Engineer: The target is a type II toxin-antitoxin system RelE family toxin from Sutterellaceae: MATPVYQVSFSPEFEEKFNSLPVDIQAAAGKAIQKLLQGLHTSIRLHRYASVQPPYWVFDALSNHSYQISCRREENTFTLLDIGTHKQIEKRSRK

The starting antibody Fv, numbered sequentially along its heavy chain (HC) and light chain (LC), is: VH: EVQLVQSGAEVKKPGASVKVSCKASGYDLAFYYHHWVRQAPGQGLEWIGYILPVFDVITYARKFQGRVTMTADTSTSTVYMELSSLRSEDTAVYYCARSRMSSSSYFDYWGQGTLVTVSS VL: DVQVTQSPSSLSASVGDRVTITCRSSQSIDESDYKNSLSWYLHKPGKAPQLLIYEVSNRASGVPDRFSGSGSGTDFTLTISSLQPEDFATYYCQQEYLGTYTFGQGTKVEIK

Folding the sequences together gives this model.
Amino acid sequence: MATPVYQVSFSPEFEEKFNSLPVDIQAAAGKAIQKLLQGLHTSIRLHRYASVQPPYWVFDALSNHSYQISCRREENTFTLLDIGTHKQIEKRSRK
Amino acid sequence: EVQLVQSGAEVKKPGASVKVSCKASGYDLAFYYHHWVRQAPGQGLEWIGYILPVFDVITYARKFQGRVTMTADTSTSTVYMELSSLRSEDTAVYYCARSRMSSSSYFDYWGQGTLVTVSS
Amino acid sequence: DVQVTQSPSSLSASVGDRVTITCRSSQSIDESDYKNSLSWYLHKPGKAPQLLIYEVSNRASGVPDRFSGSGSGTDFTLTISSLQPEDFATYYCQQEYLGTYTFGQGTKVEIK
Repeated sequence: MATPVYQVSFSPEFEEKFNSLPVDIQAAAGKAIQKLLQGLHTSIRLHRYASVQPPYWVFDALSNHSYQISCRREENTFTLLDIGTHKQIEKRSRK
Repeated sequence: EVQLVQSGAEVKKPGASVKVSCKASGYDLAFYYHHWVRQAPGQGLEWIGYILPVFDVITYARKFQGRVTMTADTSTSTVYMELSSLRSEDTAVYYCARSRMSSSSYFDYWGQGTLVTVSS
Repeated sequence: DVQVTQSPSSLSASVGDRVTITCRSSQSIDESDYKNSLSWYLHKPGKAPQLLIYEVSNRASGVPDRFSGSGSGTDFTLTISSLQPEDFATYYCQQEYLGTYTFGQGTKVEIK
């Protein structure tokens, strides 16, 4: 059986935050998104973060865990919502 | 000003490959989806696939999986589509088109088209 | 795979006529967490397609207000309120669903 086909889309908020980041952080985020699409989900620590409402999915943009990407997941499709530190994402996800 | 300029017409024999280029100007190619769409004579528009270069995100329509390869060269602001194992049915005008990263459901700018003719 | 069907496949009209083209999709765009993702294009021979309407009802920059889009679910309409000489062309609807893009078969609008 072939590997599942994963897909991404991007929110306007993600695009805005991503475009404001330093080039090296942008490059690292790019590699993390490639791993997401390759199904290497454990290596980027993809998991559901349910300690806040509403809950969201999150994975590491950097291997040192300092930057994360939040997303909405529907089956094999991910909508990227935010990028930043854990604190920044948690704070901005509260309404 | 946003502009997409494609390579010139190609004539190929069945079984060959063709590589069409699309040079972008007026924006950073890396941060936009680039699609390929074709129109065979007397037919409608048909989507082939896209690439988003900054993340190397690539999707091909099922019909073309295994025969199409899309690449980008950000240093020359150019995207490429290569279609292999050509058949007469692949005769078409091939368009590149772009979408914004966060508004990817539609194509806001198009290239002028490249006629590819496959004949024995 | 999503199927998108336009009707009519062709029509003849005069300058000043109201023209309505419909588009029906096998996949509803009203699903949770999904934006309305249907668009309309104008295509003339020898030219690149031109975006007219995006996300069902939004006119693209520079598109005259005689063009309007409407619809929801699986049924969508492009309306040209008063046809002009430059509007004789083929029109395509296009849906995006989960990263896959599908065009309708096209509607050729010809001068009567």

Analyst: All structures and binding effects here are inferred by computation, not measured.

Engineer: Is binding diminished in the variant with S to E at HC position 102?

Analyst: Yes, predicted binding is greatly diminished. The serine rests against target P12 and E15, hydrogen bonding to E15 through both backbone and side chain. With glutamate, no reliable binding pose emerges. A longer, negative side chain probably crowds this spot and repels E15.

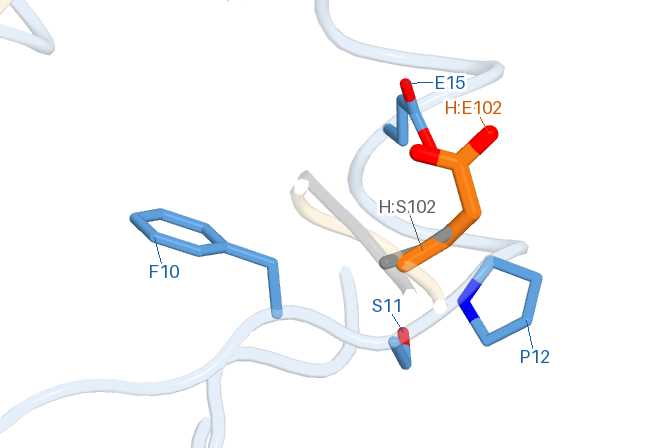
S to E at HC position 102, overlaid on the earlier pose, with the old side chain gray, the new one orange, and target F10, S11, P12 and E15 blue. Throughout, dashed lines are the polar contacts of just the one model drawn; the description keeps to bonds found in a majority of the models.

Engineer: Any binding penalty from D to F at LC position 33?

Analyst: None is predicted, and no bonus either, so aspartate stays. It only grazes target R72, whereas phenylalanine lies against R72, E74 and T79. These charged and polar neighbours may offer a hydrophobic ring little reward.

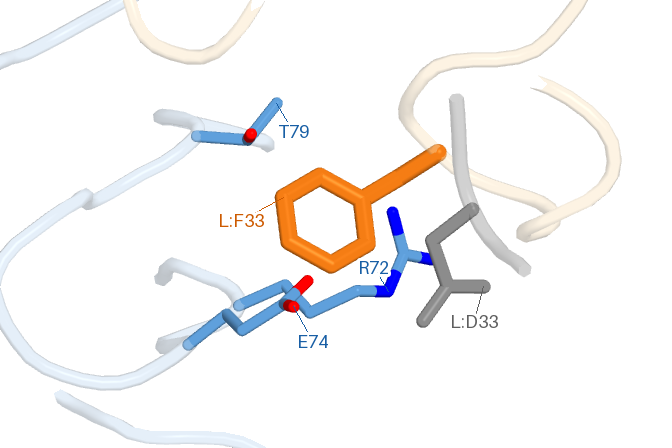
D to F at LC position 33, with target R72, E74 and T79.

Engineer: Predict the consequence of S to Y at HC position 102 for target engagement.

Analyst: Probably much weaker engagement. Serine's fit against target P12 and E15 gives way to an uncertain pose. Tyrosine also has a hydroxyl, but carries it on a ring that is presumably too bulky here.

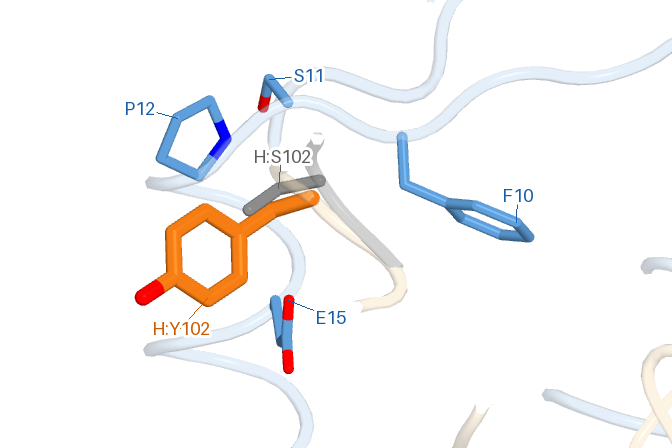
S to Y at HC position 102, with target P12 and E15.

Engineer: Sort S to N at HC position 102 into one of three bins: stronger binder, weaker binder, or no change.

Analyst: Weaker binder, by a large predicted margin, and with no dependable pose. Asparagine is neutral and could in principle hydrogen bond to target E15 as serine does, so even modest extra bulk seems costly.

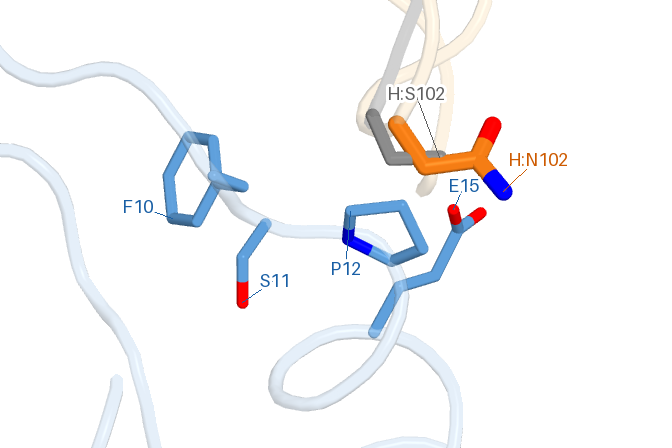
S to N at HC position 102, overlaid on the earlier pose, with target P12 and E15.

Engineer: Comment on whether F to K at HC position 31 favours or disfavours binding.

Analyst: It strongly favours predicted binding, and this variant becomes the running best. Phenylalanine leans on target F18, while lysine lies along N19 and hydrogen bonds to N19 and Q26. These helical target residues have amide side chains, which likely suit a flexible hydrogen bond donor better than a nonpolar ring.

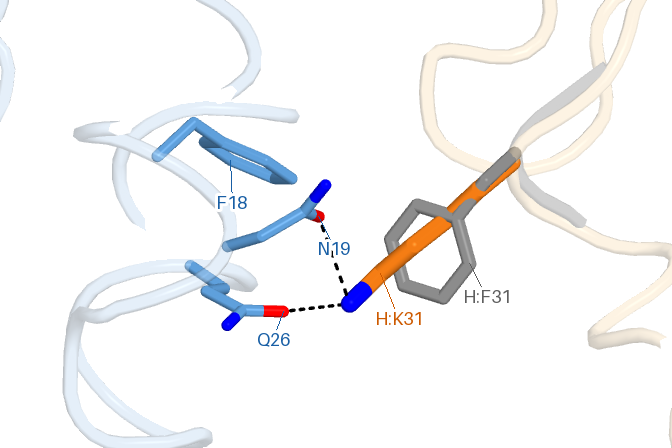
F to K at HC position 31, with target F18, N19 and Q26.

Engineer: With that lysine carried forward, is the variant with V to I at HC position 54 a stronger binder?

Analyst: No, it is expected to bind about as well, so valine stays. Both residues touch target F18, and the extra carbon finds no new partner. Elsewhere, LC D33 loses its packing and salt bridge with target R72, and LC L98 its backbone hydrogen bond to target Q7, without an evident net cost.

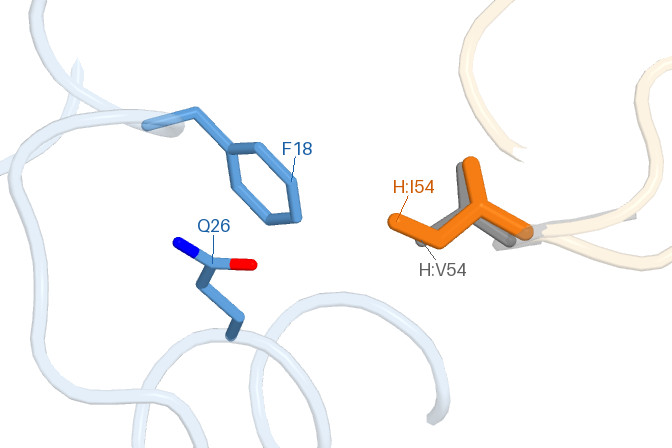
V to I at HC position 54, with target F18 and Q26.

Engineer: Is binding diminished by M to V at HC position 101?

Analyst: Yes, sharply, in the prediction. Methionine nestles against target F10 and E15, while the valine variant cannot be placed with confidence. Valine is short and branches near the backbone, so it may lack the reach and flexibility to cover that surface.

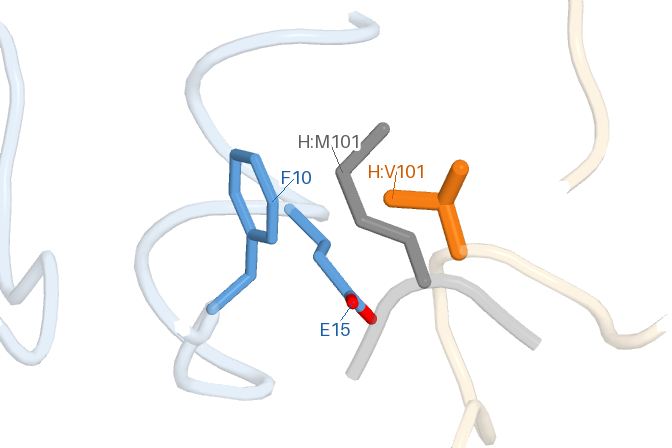
M to V at HC position 101, with target F10 and E15.

Engineer: Any binding penalty from S to G at HC position 102?

Analyst: Neither a penalty nor a bonus is computed, and the running best keeps serine. Glycine retains the backbone hydrogen bond to target E15 but gives up the side-chain bond and the packing against S11, P12 and E15. HC M101 gains contact with target F14, while HC K31 loses its hydrogen bond to target N19. The hydroxyl appears dispensable when the residue is this small.

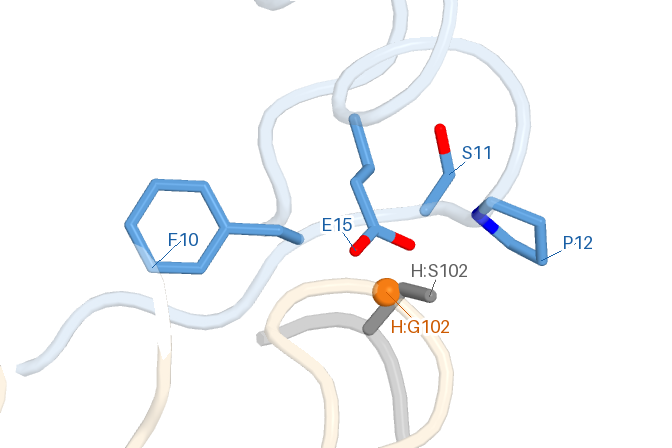
S to G at HC position 102, with target S11, P12 and E15.

Engineer: Predict what M to L at HC position 101 does to target engagement.

Analyst: Probably weaker engagement. Leucine meets target F10 and E15 just as methionine does, though LC D33 no longer rests on target R72. The local contacts don't explain the drop; perhaps a branched side chain adapts less well to this surface.

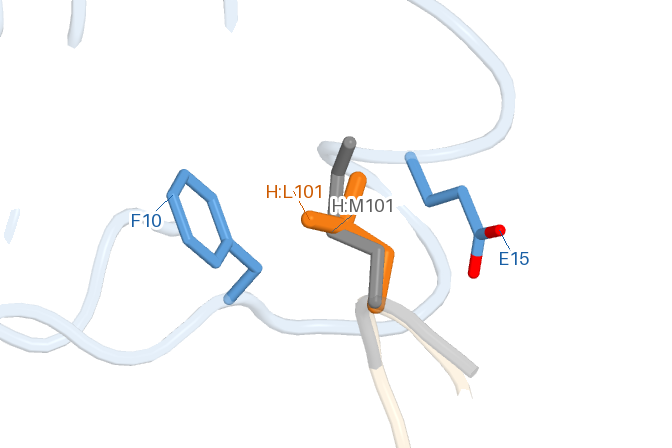
M to L at HC position 101, with target F10 and E15.

Engineer: Which bin takes S to D at HC position 102: stronger binder, weaker binder, or no change?

Analyst: A far weaker binder, as modelled, with no trustworthy pose. Serine sits close against target S11, P12 and E15. Aspartate would bring extra bulk and a negative charge to where serine donates a hydrogen bond to E15, and both probably hurt.

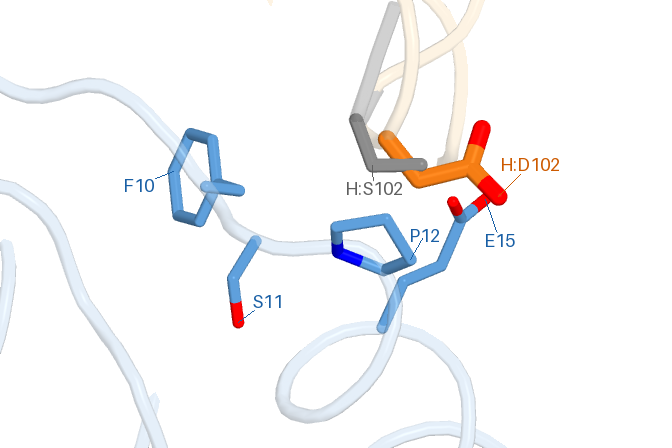
S to D at HC position 102, overlaid on the earlier pose, with target S11, P12 and E15.

Engineer: Does Y to F at HC position 33 favour or disfavour binding?

Analyst: It disfavours predicted binding. Either ring contacts target F10, while LC D33 loses its packing against target R72. The replacement removes only a hydroxyl, which has no apparent bond to the target, so the contacts leave the preference for tyrosine unexplained.

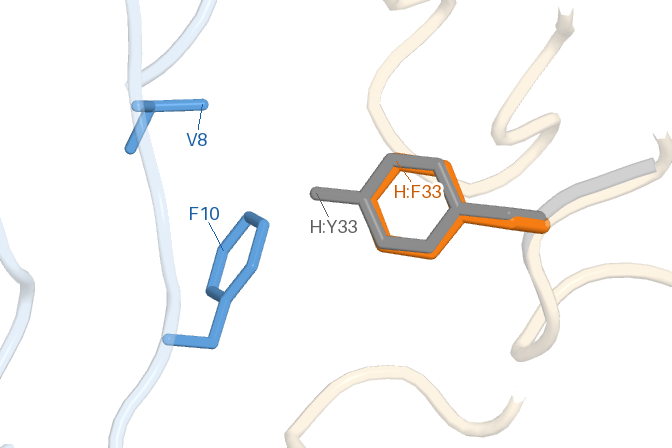
Y to F at HC position 33, with target V8 and F10.

Engineer: Is the variant with S to A at HC position 102 a stronger binder?

Analyst: No, it's predicted to be weaker. Alanine keeps the packing against target S11, P12 and E15 and the backbone hydrogen bond to E15, but loses the side-chain bond. LC D33 also stops leaning on target R72. Since glycine is tolerated, the missing hydroxyl cannot be the whole reason. Possibly a side chain in this tight spot pays its way only if it hydrogen bonds.

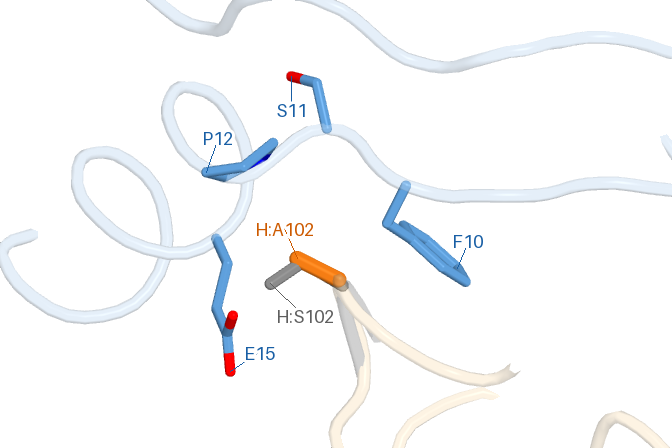
S to A at HC position 102, with target S11, P12 and E15.

Engineer: Is binding diminished in the variant with M to R at HC position 101?

Analyst: Yes, computed binding falls steeply, and no convincing pose remains. Arginine might seem a partner for target E15, but methionine also covers the ring of target F10. A large charged group is probably a poor match for that nonpolar surface.

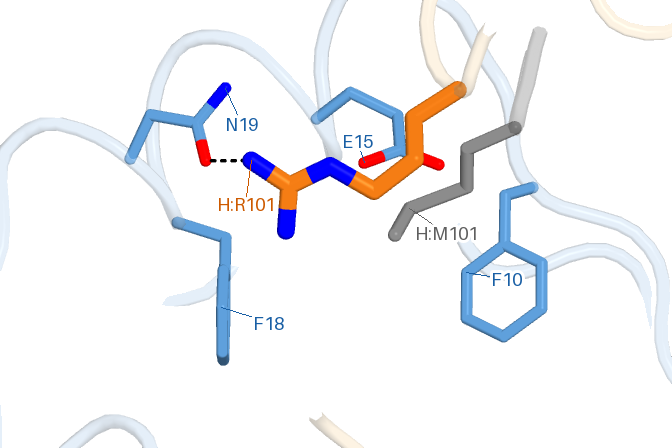
M to R at HC position 101, with target F10, E15, F18 and N19.

Engineer: Any binding penalty from V to I at HC position 57?

Analyst: None; it's a predicted bonus, and isoleucine joins HC K31 in the running best. Valine touches target L37, whereas isoleucine reaches both L37 and F10. The added carbon plausibly fills hydrophobic space between the target's helix and strand.

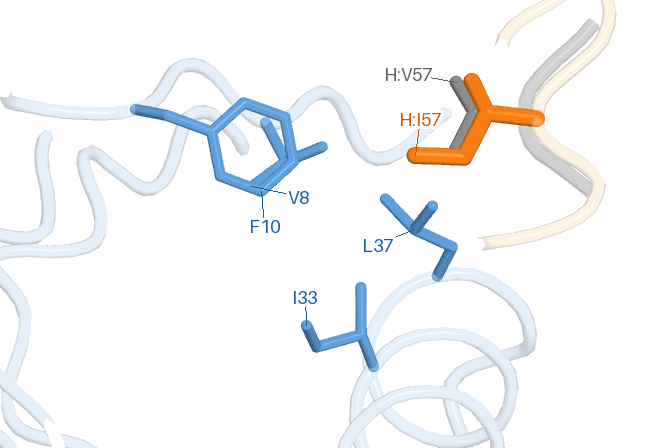
V to I at HC position 57, with target V8, F10, I33 and L37.

Engineer: Predict the consequence of K to S at HC position 31 for target engagement.

Analyst: Probably much weaker engagement. In the running best, lysine lies against target F18 and hydrogen bonds to N19 and Q26. Serine merely brushes N19, and a new backbone hydrogen bond between HC D56 and target Q34 does not make up the difference. This position seems to need length as well as polarity.

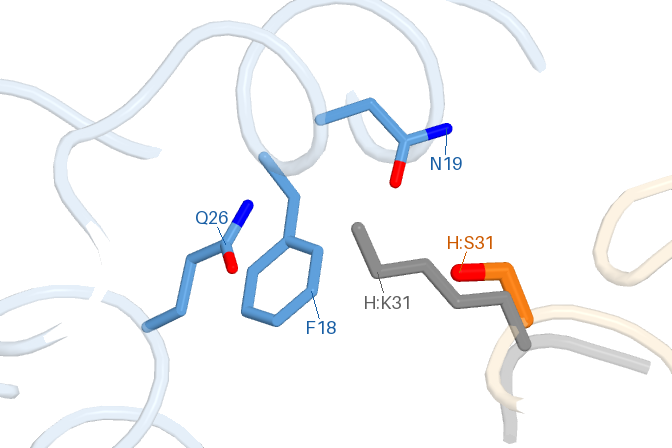
K to S at HC position 31, with target F18, N19 and Q26.

Engineer: Sort G to H at LC position 99: stronger binder, weaker binder, or no change.

Analyst: Stronger binder, by prediction, and it becomes the running best. Glycine has no lasting contact with the target. Histidine settles against target Q7 and hydrogen bonds to S9 and the backbone of V8, so its polar ring likely helps secure this strand. Elsewhere, HC R100 gains a salt bridge with target E15, and HC I57 loses touch with target F10.

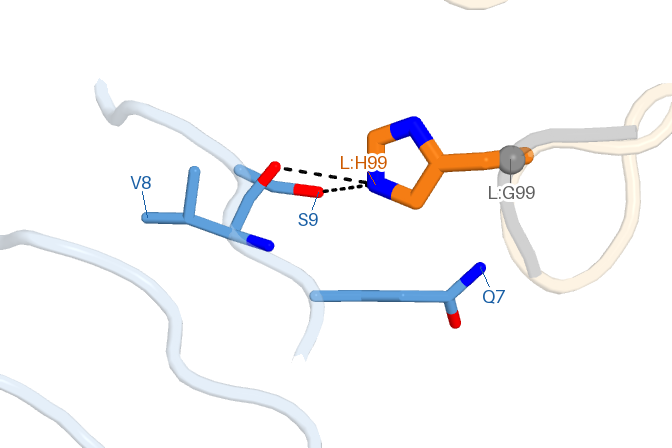
G to H at LC position 99, with target Q7, V8 and S9.

Engineer: Comment on whether F to Q at HC position 55 favours or disfavours binding.

Analyst: It heavily disfavours modelled binding. Phenylalanine sits among target F10, F18, G30 and I33, with a backbone hydrogen bond to Q34. Glutamine keeps that bond and still meets F10 and I33, but loses F18 and G30. Also lost are the contact of HC K31 with target F18 and the salt bridges from HC R100 to target E15 and LC D33 to target R72. HC I57 regains target F10 and HC D56 adds a backbone bond to target Q34, yet a polar amide probably fills this hydrophobic pocket too poorly for those to compensate.

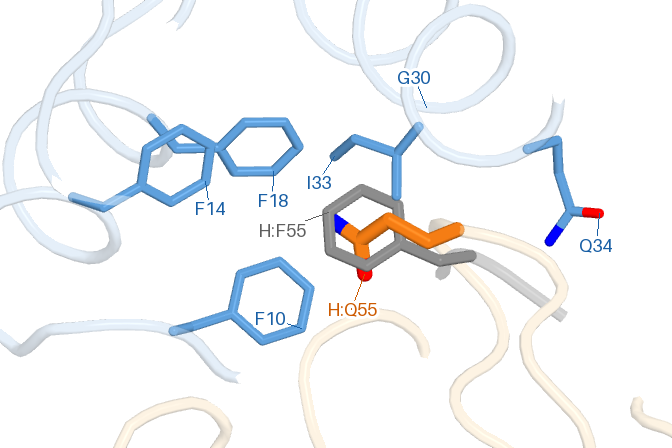
F to Q at HC position 55, with target F10, F18, G30, I33 and Q34.

Engineer: Is the variant with F to W at HC position 55 a stronger binder?

Analyst: No, it's expected to be far weaker. Tryptophan keeps all of phenylalanine's partners, but HC K31 and HC V54 both lose contact with target F18, and HC R100 loses its salt bridge with target E15. The larger ring may fit only by pushing its neighbours off the target.

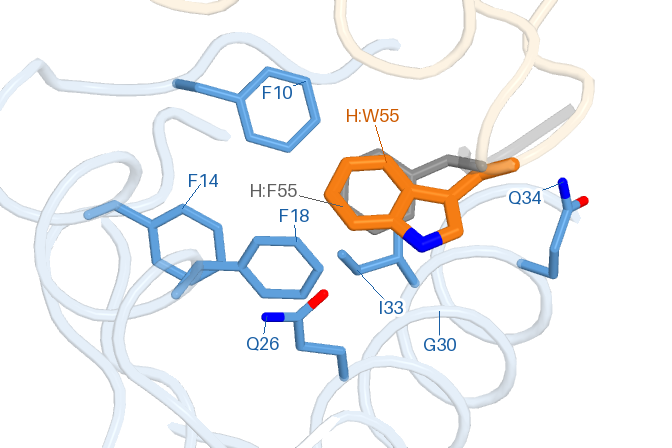
F to W at HC position 55, with target F10, F18, G30, I33 and Q34.

Engineer: Which design is best overall?

Analyst: The one combining F to K at HC position 31, V to I at HC position 57 and G to H at LC position 99. It is predicted to bind far better than the start, with a confidently modelled interface. Its sequence is: VH: EVQLVQSGAEVKKPGASVKVSCKASGYDLAKYYHHWVRQAPGQGLEWIGYILPVFDIITYARKFQGRVTMTADTSTSTVYMELSSLRSEDTAVYYCARSRMSSSSYFDYWGQGTLVTVSS VL: DVQVTQSPSSLSASVGDRVTITCRSSQSIDESDYKNSLSWYLHKPGKAPQLLIYEVSNRASGVPDRFSGSGSGTDFTLTISSLQPEDFATYYCQQEYLHTYTFGQGTKVEIK

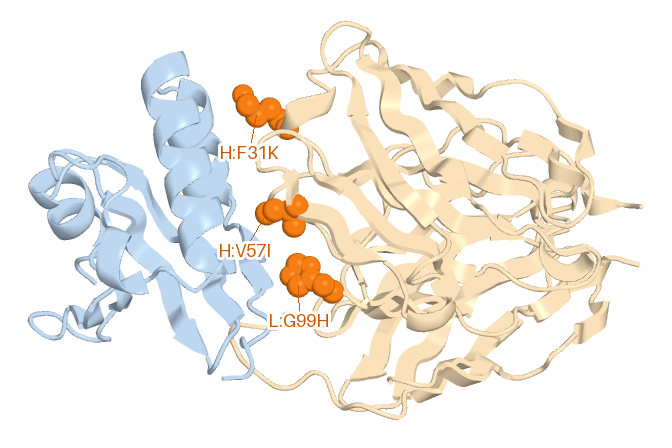
The whole final complex, with the target pale blue, the binder pale orange, and side chains that differ from the start as orange spheres.

Engineer: What does this target want from a binder?

Analyst: The predictions favour a closely fitted hydrophobic centre over target F10, F18, I33 and L37. That means phenylalanine at HC 55, flexible methionine at HC 101 and isoleucine at HC 57, supported by HC L52 and either valine or isoleucine at HC 54. Tyrosine is preferred to phenylalanine at HC 33.

Around that centre, they favour polar side chains of suitable reach: lysine at HC 31 for target N19 and Q26, and histidine at LC 99 for the target strand from Q7 to S9. Target E15 pairs with HC R100 and with the backbone of HC 102, where serine or glycine serves.

They argue against alanine or bulkier and acidic residues at HC 102, branched or positively charged ones at HC 101, phenylalanine or serine at HC 31, and a polar amide or oversized ring at HC 55. Extra contact alone, as with phenylalanine at LC 33, need not improve predicted binding.